**Supplementary note: stepwise mutation of a three-helix minibinder against a bacterial lipocalin-like domain**

The surface covered by the binder is mostly the face of a β-sheet, where greasy and aromatic side chains form a central patch ringed by charged residues and polar loops. It belongs to a lipocalin-like domain-containing protein from Bacteria, and the sequence used may be one domain of that protein. The binder is a 72-residue minibinder. Both the structures and the outcomes below are computed, not measured: they are predictions of binding taken from how a model rates the interface, and whether any design truly binds is unknown.

Target sequence: MKLKLFFMIALFFLFAGCEYETSLTDEHKIPVDKAVLGLWEAVPEKKRVSDPKDRVSDSEERLMVLKYTDTEYIVHYPTGDEGFYFKGYPIRIGGISCVQIQLIGDSNGDIKSGDRKYHVVSYQFVNGELEIKTMNTDLVDKNIKDRNKLKTAFLKNKNKGELFTNPVRFKRAVKKS

Starting binder sequence: MKMDKELKKELKKLMKEIADANPELKEALDEFFETLEEFFEEYDEISETDAKIFIKIIISLLREQLEKLKKK

Backbone model:
């Protein structure tokens, strides 16, 4: 008998964001944004539960963003007793600035390069808080395996406001003295 | 908290090997190492277990990068 509750809770955010089989590009030439570096705490969203099965994400989630190289981030996303580790890099495709994300590890260790999944996120600052959205799998099909087809699907939707969705807010973590 | 001493040594060794293979990366790797040290010194909220896993994942990523550089 296996208890998978731990992984289910830790993967909640990733399921909502939906994974892709390939990246939009492997190129990373845009400098990282120093404004996103550091330690962040999730801001709770009060959501009315309208469906019996809906879940509300807890506010204890943290996000740590490090500069790995001039053009790459390493991201640690601890949630409860689990952790997820990403490599990220800024990209610009069709005039759209966003961040390519690759899941590189979890609480069990590194994930081999052939097994890694991808995400694309956008972000903005709203009243000093970091708001992150993820690429909309209703607009850009998550089952696309060919990079050129994925980029074409992305470009087809570049002018749609819903290209990025499912916002999550973070505030800078208060540093202990 | 401090990085595990053995993992820190392995991390430094890999960073040196990468910088030897591609000197253009040396400054970024030195900065990243200082960033990691600063993070672990300033933020006590990460567990010792999670910190070790984090460093091991970084080491795996750096080994992957070194292998790509050696194929050139």
């Amino acid at each position: 008998m296996k208890l998978k509750l731990f992984f289910m809770i830790a993967l909640f955010f990733l399921f909502a964001g939906c994974e892709y089989e390939t990246s939009l590009t492997d190129e990373h030439k845009i400098p990282v944004d120093k404004a996103v570096l550091g330690l962040w705490e999730a801001v709770p969203e009060k959501k009315r539960v309208s469906d019996p099965k809906d879940r509300v994400s807890d506010s204890e989630e943290r996000l740590m963003v490090l500069k790995y190289t001039d053009t790459e981030y390493i991201v640690h996303y601890p949630t409860g007793d689990e952790g997820f580790y990403f490599k990220g890099y800024p990209i610009r495709i069709g005039g759209i600035s966003c961040v390519q994300i690759q899941l590189i590890g979890d609480s069990n260790g590194d994930i081999k390069s052939g097994d890694r999944k991808y995400h694309v996120v956008s972000y903005q600052f709203v009243n000093g808080e970091l708001e992150i959205k993820t690429m909309n799998t209703d607009l850009v099909d998550k089952n696309i395996k060919d990079r050129n087809k994925l980029k074409t699907a992305f470009l087809k939707n570049k002018n749609k406001g819903e290209l990025f969705t499912n916002p999550v807010r973070f505030k800078r973590a208060v540093k202990k003295s | 908290m401090k990085m595990d001493k053995e993992l820190k040594k392995e991390l430094k060794k890999l960073m040196k090997e990468i910088a030897d293979a591609n000197p253009e990366l040396k400054e970024a790797l030195d900065e990243f190492f200082e960033t990691l040290e600063e993070f672990f010194e300033e933020y006590d909220e990460i567990s010792e277990t999670d910190a070790k896993i984090f460093i091991k994942i970084i080491i795996s990523l750096l080994r992957e990068q070194l292998e790509k550089l050696k194929k050139k």

In the starting model, the binder's second and third helices and the loop between them made the contacts. Binder F32, F39, F54, L61 and L62 lay against the target's central patch of M64, L66, Y68, I74, H76 and Y85. Binder I53 and I57 reached Y85 and the neighboring target loops, where S60 hydrogen-bonded to D110. Around the edge, binder E31, E45 and E64 formed salt bridges with target K67, R62 and R116. Each step below was made on the parent, meaning the best design so far, and was compared with it.

The first step was F32A, in the second helix. It was predicted to weaken binding greatly, and the parent was kept. F32 had rested on target L66, Y68 and I74. With alanine the model gave no trustworthy placement of the binder, so new contacts cannot be read. Losing a large aromatic side chain from a greasy patch is a likely reason.

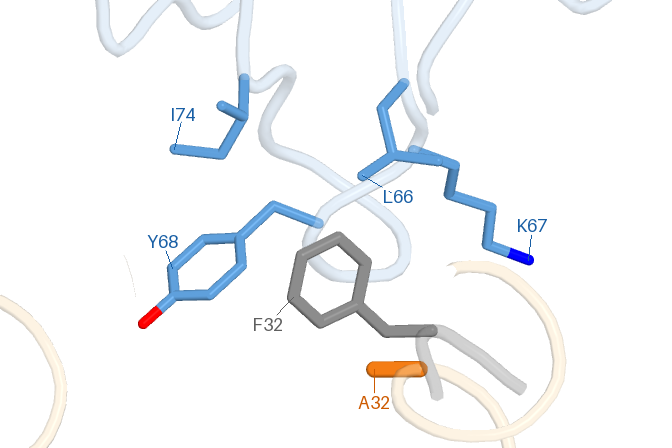
Close-up of F32A with target residues L66, K67, Y68 and I74; the old side chain is gray, the new one orange and the target's residues blue. Only one of the repeated predictions is pictured each time, with dashes for its possible hydrogen bonds; the discussion ignores those that don't recur across predictions.

The next step, F32Y, kept the ring at that position and added a hydroxyl. A large loss was predicted, and the parent stayed unchanged. Again no reliable placement emerged to compare with the phenylalanine's contacts to target L66, Y68 and I74. The added polar group may be poorly suited to such nonpolar surroundings.

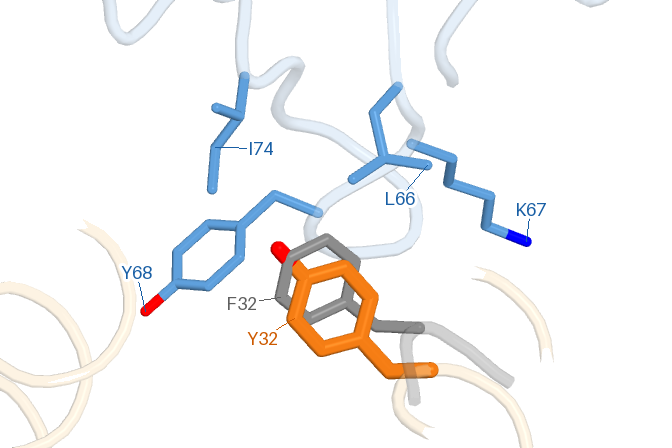
Close-up of F32Y with target residues L66, K67, Y68 and I74.

F54H followed, in the third helix. This mutation was predicted to be strongly deleterious and was not carried forward. In the parent, F54 touched target M64, L66, I74, H76 and Y85, more target residues than any other binder side chain except I57. The histidine model had no dependable pose. Histidine is smaller and more polar than phenylalanine, which plausibly suits this patch less well.

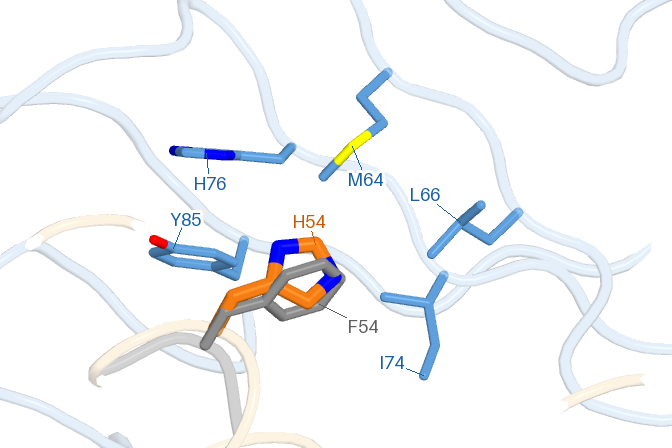
Close-up of F54H with target residues M64, L66, I74, H76 and Y85.

Two mutations were then made together, E31D in the second helix and E45R in the loop. The pair was predicted to be neutral, and the parent was retained. E31 had paired with target K67, while D31 made no lasting contact. E45 had paired with target R62; R45 instead lay against R62, an unfavorable like charge, but formed a salt bridge with target E60. That new pair may have offset part of what was lost, though the two mutations cannot be separated.

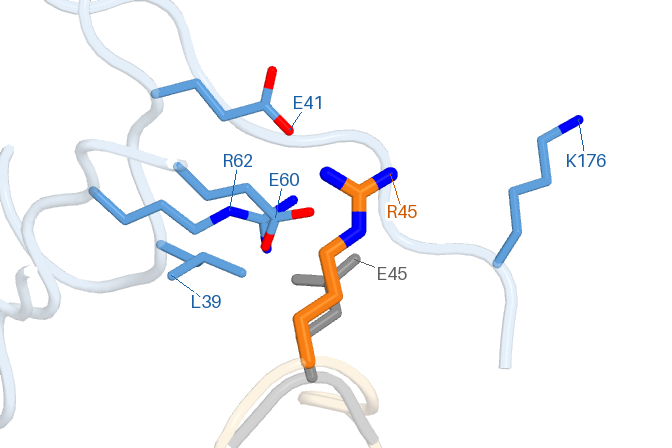
Close-up of E45R with target residues L39, E41, E60, R62 and K176.

F32D and I57Q came next as a pair. A loss was predicted, and neither mutation was kept. D32 still touched target L66, gained K67 and hydrogen-bonded to the backbone of K67, but it no longer reached Y68 or I74. Q57 kept Y85 and hydrogen-bonded to the backbone of G109, while the isoleucine's contacts with I104, G105 and D110 disappeared. The binder also shifted, and E31, Y43 and E45 lost their contacts with K67, L39 and R62. Putting polar groups in place of two greasy ones probably cost more than the new hydrogen bonds returned, but the share of each mutation is unknown.

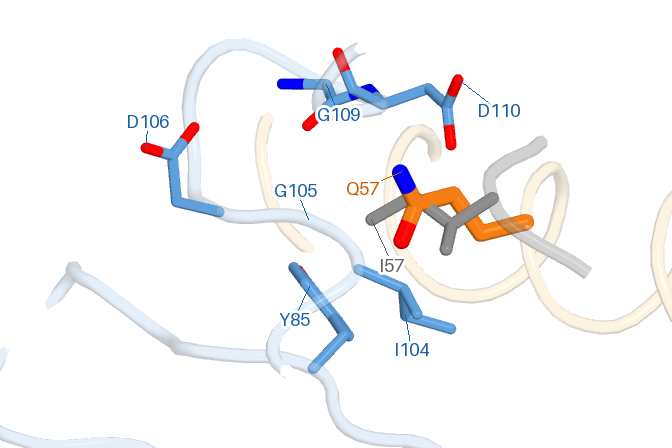
Close-up of I57Q with target residues Y85, I104, G105, D106, G109 and D110.

E42R reversed a charge at the end of the second helix. No real change in binding was predicted, and the parent stood. E42 had only grazed target K175, and R42 made no stable contact at all. With so little there to lose, a neutral result is unsurprising.

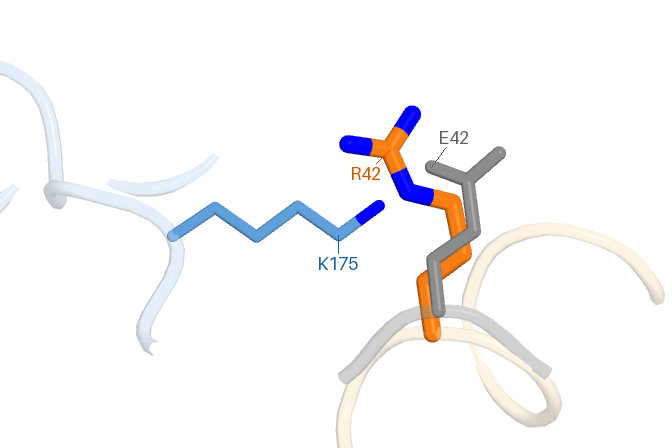
Close-up of E42R with target residue K175.

The step after that was I57V, in the third helix. It was predicted to strengthen binding, and it became part of the parent. V57 kept the isoleucine's contacts with target Y85, I104, G105 and D110 and gave up only the one with G109. The slightly smaller side chain, still fully nonpolar, may simply fit this spot better.

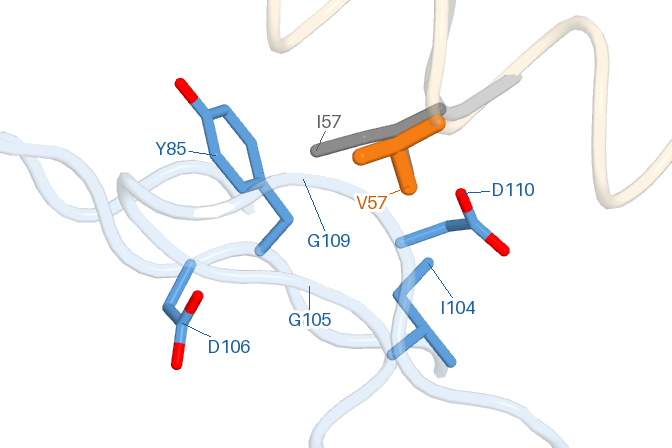
Close-up of I57V with target residues Y85, I104, G105, D106, G109 and D110.

On this new parent, F54W replaced one aromatic side chain with a larger one. Binding was predicted to weaken greatly, so F54 remained. Both side chains touched the same target residues, L66, I74, H76 and Y85, so the contacts do not explain the loss. Tryptophan's extra bulk is a possible cause.

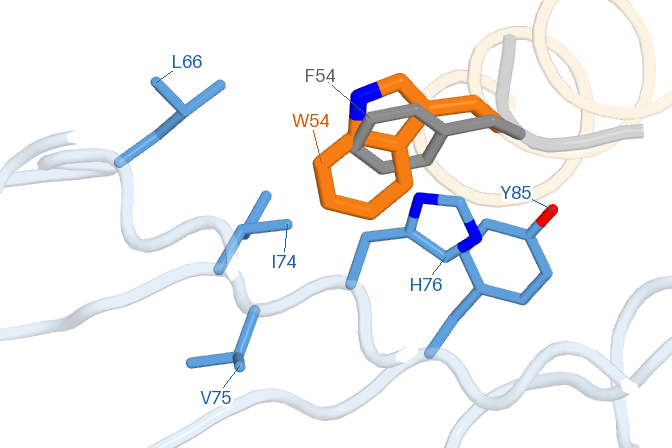
Close-up of F54W with target residues L66, I74, V75, H76 and Y85.

E31L swapped an acidic side chain for a greasy one. The model predicted a large loss, and the mutation was dropped. E31's salt bridge with target K67 vanished, and L31 touched nothing steadily. The missing salt bridge is not enough of an explanation, since E31D also lost it in a pair predicted to be neutral. A nonpolar side chain left without a partner beside a charged residue may be the added cost.

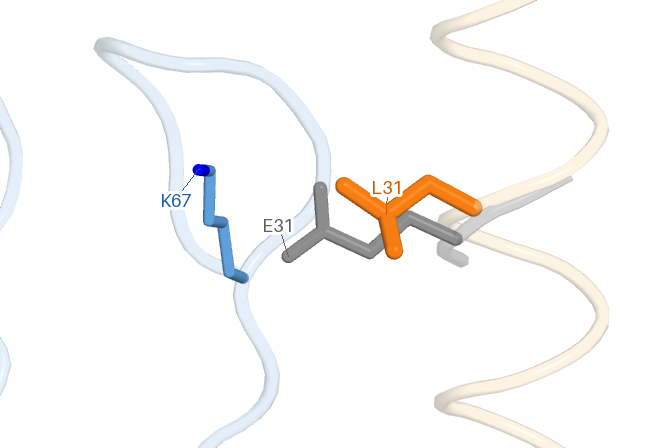
Close-up of E31L with target residue K67.

A28V enlarged a small side chain in the second helix. It was predicted to be neutral, and the parent was unchanged. A28 had only brushed target Y68, whereas V28 rested against T69. The modest extra contact seems to have been worth little.

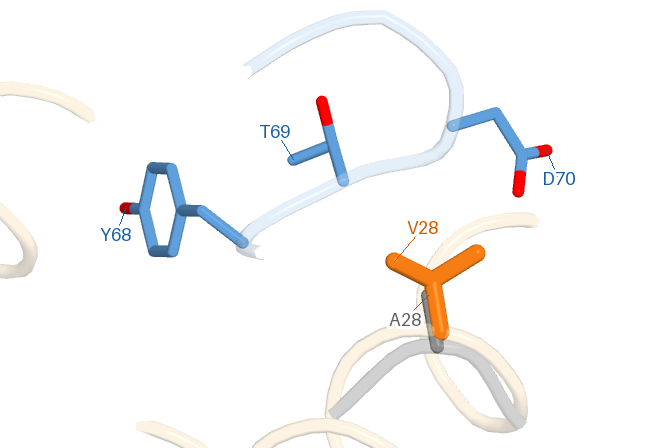
Close-up of A28V with target residues Y68, T69 and D70.

Y43W, in the loop, was combined with Q65Y, in the third helix. Together they were predicted to be deleterious and were left out. W43 gained firmer contact with target L39 and R62, where Y43 had made only light contact with R62, H76 and P78. Y65, however, lost the hydrogen bond that Q65 made to target Y68. That loss may have outweighed the gain at position 43, but the pair does not show which mutation was responsible.

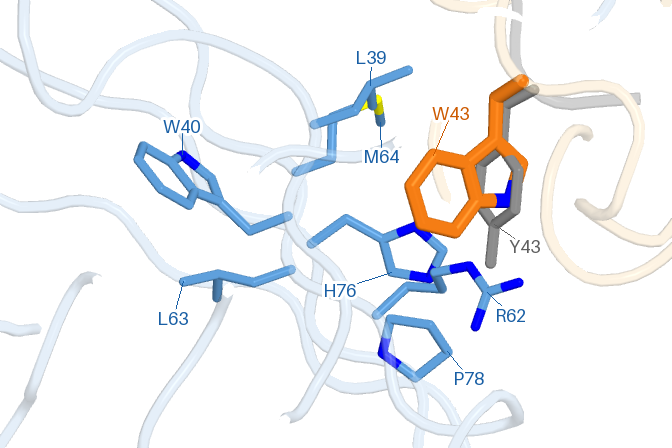
Close-up of Y43W with target residues L39, W40, R62, L63, M64, H76 and P78.

The third helix then received two mutations at once, I53T and L61V. A gain was predicted, and both were carried forward. T53 kept the isoleucine's contacts with target Y85 and S107. V61 stayed on Y68 but exchanged I74 for I104. Elsewhere, binder L29 now reached Y68, D50 reached H76 and V57 regained G109. Two smaller side chains may have let the helix sit more favorably, though neither can be credited alone.

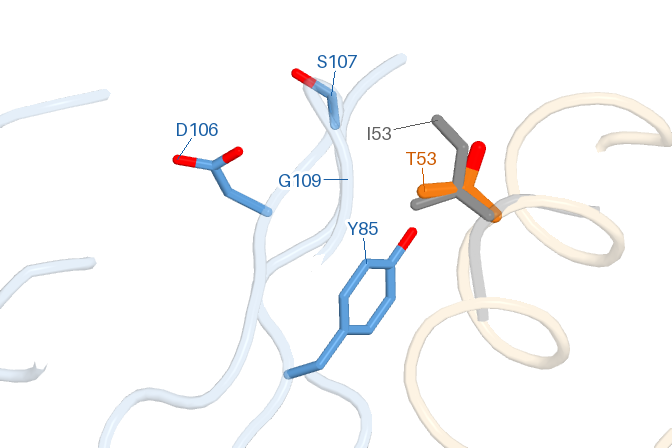
Close-up of I53T with target residues Y85, D106, S107 and G109.

With that pair in the parent, Y43M exchanged an aromatic loop residue for a flexible, nonpolar one. The prediction was neutral, and Y43 was kept. Both side chains rested on target L39 and R62. An aromatic ring therefore does not appear essential here.

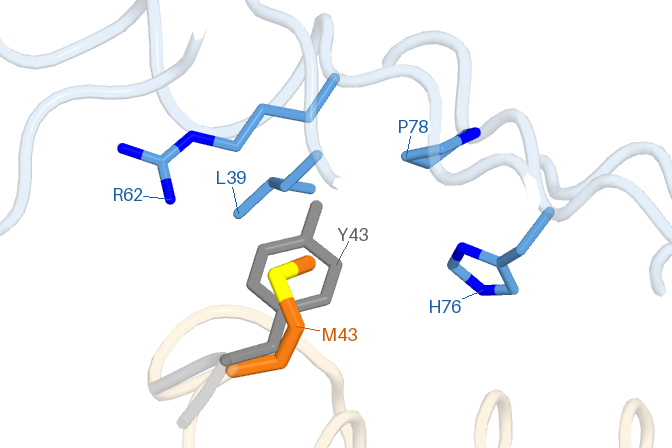
Close-up of Y43M with target residues L39, R62, H76 and P78.

D44T removed a negative charge from the loop. Predicted binding was essentially unchanged, and the parent was retained. Aspartate and threonine alike made only glancing contact with target K176, which suggests that the charge contributed little.

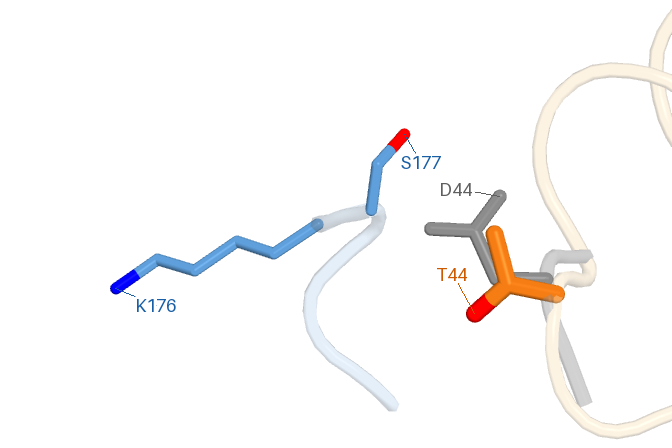
Close-up of D44T with target residues K176 and S177.

F39Y added a hydroxyl to an aromatic side chain in the second helix. It was predicted to be beneficial and joined the parent. Y39 kept the phenylalanine's contacts with target M64 and H76 and added a hydrogen bond to H76. Nearby, binder S47 gained contact with D81, including a hydrogen bond to its backbone, and D50 reached E82; in exchange, T53 lost S107 and I58 lost I74. The hydroxyl probably helped because, unlike at position 32, it had a polar partner.

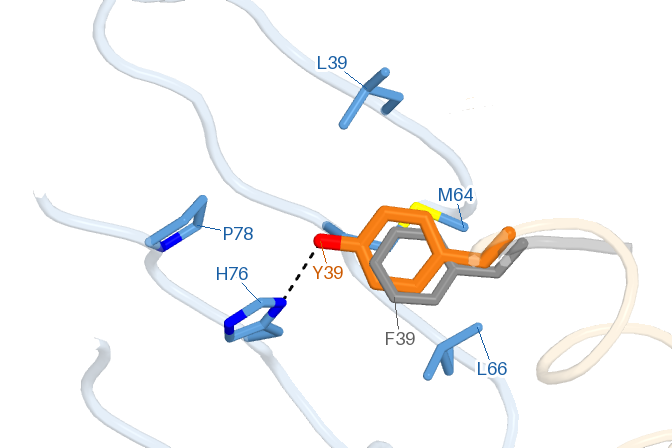
Close-up of F39Y with target residues L39, M64, L66, H76 and P78.

E31R returned to the position facing target K67, this time reversing the charge. The change was predicted to be neutral and was not adopted. The salt bridge with K67 was lost and R31 found no steady partner, while Y43 let go of target L39. As with E31D, the outcome suggests that this salt bridge adds little by itself.

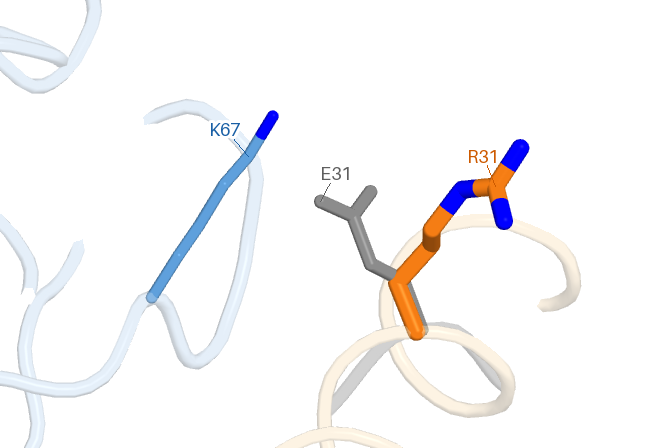
Close-up of E31R with target residue K67.

I46R, in the loop, was paired with E64D, in the third helix. A large loss in binding was predicted, and the parent stayed as it was. I46 had rested on target H76, but R46 held nothing. D64 kept the salt bridge with target R116. Y39 no longer lay against H76, and S47 lost D81. Replacing a greasy contact with an unpartnered charge is the likelier cause, although the two mutations were not tested apart.

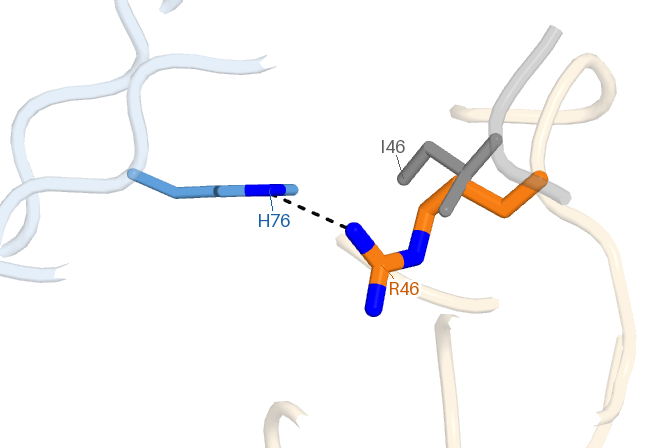
Close-up of I46R with target residue H76.

E42Q neutralized the acidic residue at the end of the second helix. It was predicted to be neutral, and E42 was kept. In this parent E42 formed a salt bridge with target K175; Q42 still touched that lysine, but without the charge pairing. At this edge position, that pairing appears to matter little.

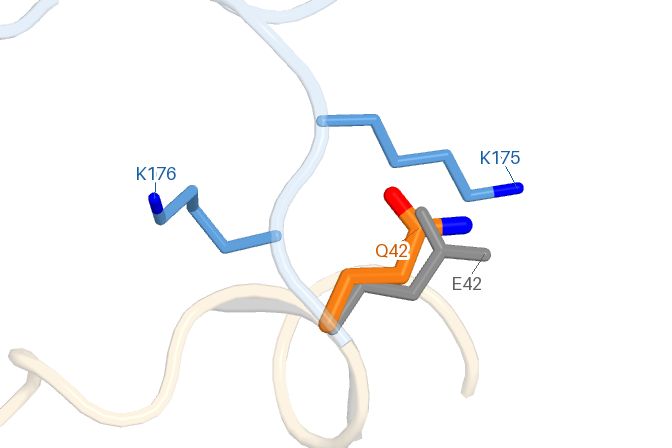
Close-up of E42Q with target residues K175 and K176.

The overall best design was therefore the parent carrying F39Y, I53T, I57V and L61V. It was predicted to bind far better than the starting design, with a confident modelled interface.

Final binder sequence: MKMDKELKKELKKLMKEIADANPELKEALDEFFETLEEYFEEYDEISETDAKTFIKVIISVLREQLEKLKKK

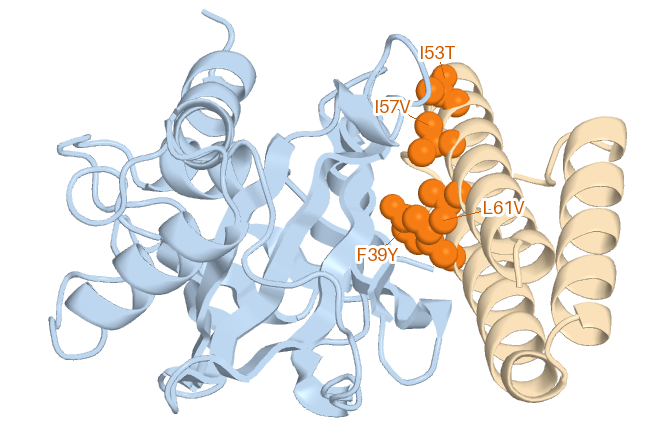
The whole final complex, with the target in pale blue, the binder in pale orange and the side chains that differ from the start as orange spheres.

What this target wants, as far as the predictions show, is a greasy, well-fitted center. Position 32 favors phenylalanine, resting on target L66, Y68 and I74: alanine and tyrosine were each predicted to be far worse, and aspartate did poorly within a pair. Position 54 also favors phenylalanine, since both a smaller, more polar ring and a larger one were strongly disfavored. Position 57 calls for a compact nonpolar side chain, with valine preferred over isoleucine.

Polar groups are favored where they have a partner. Tyrosine at 39 keeps its ring on target M64 and H76 and hydrogen-bonds to H76, while the same hydroxyl at 32 was disfavored. Threonine at 53 and valine at 61 look favorable, but only as a pair. Isoleucine at 46 is probably worth keeping against H76, and glutamine at 65 for its hydrogen bond to Y68, though both lessons come from paired mutations.

The charged rim is more forgiving. Positions 42 and 44 tolerated the changes tried, and position 31 accepted arginine, and aspartate within a pair, but not leucine. Position 28 tolerated valine, and position 43 tolerated methionine. The predictions thus favor avoiding polar replacements in the central patch, excess bulk at 54, and greasy side chains on the rim that find nothing to rest against.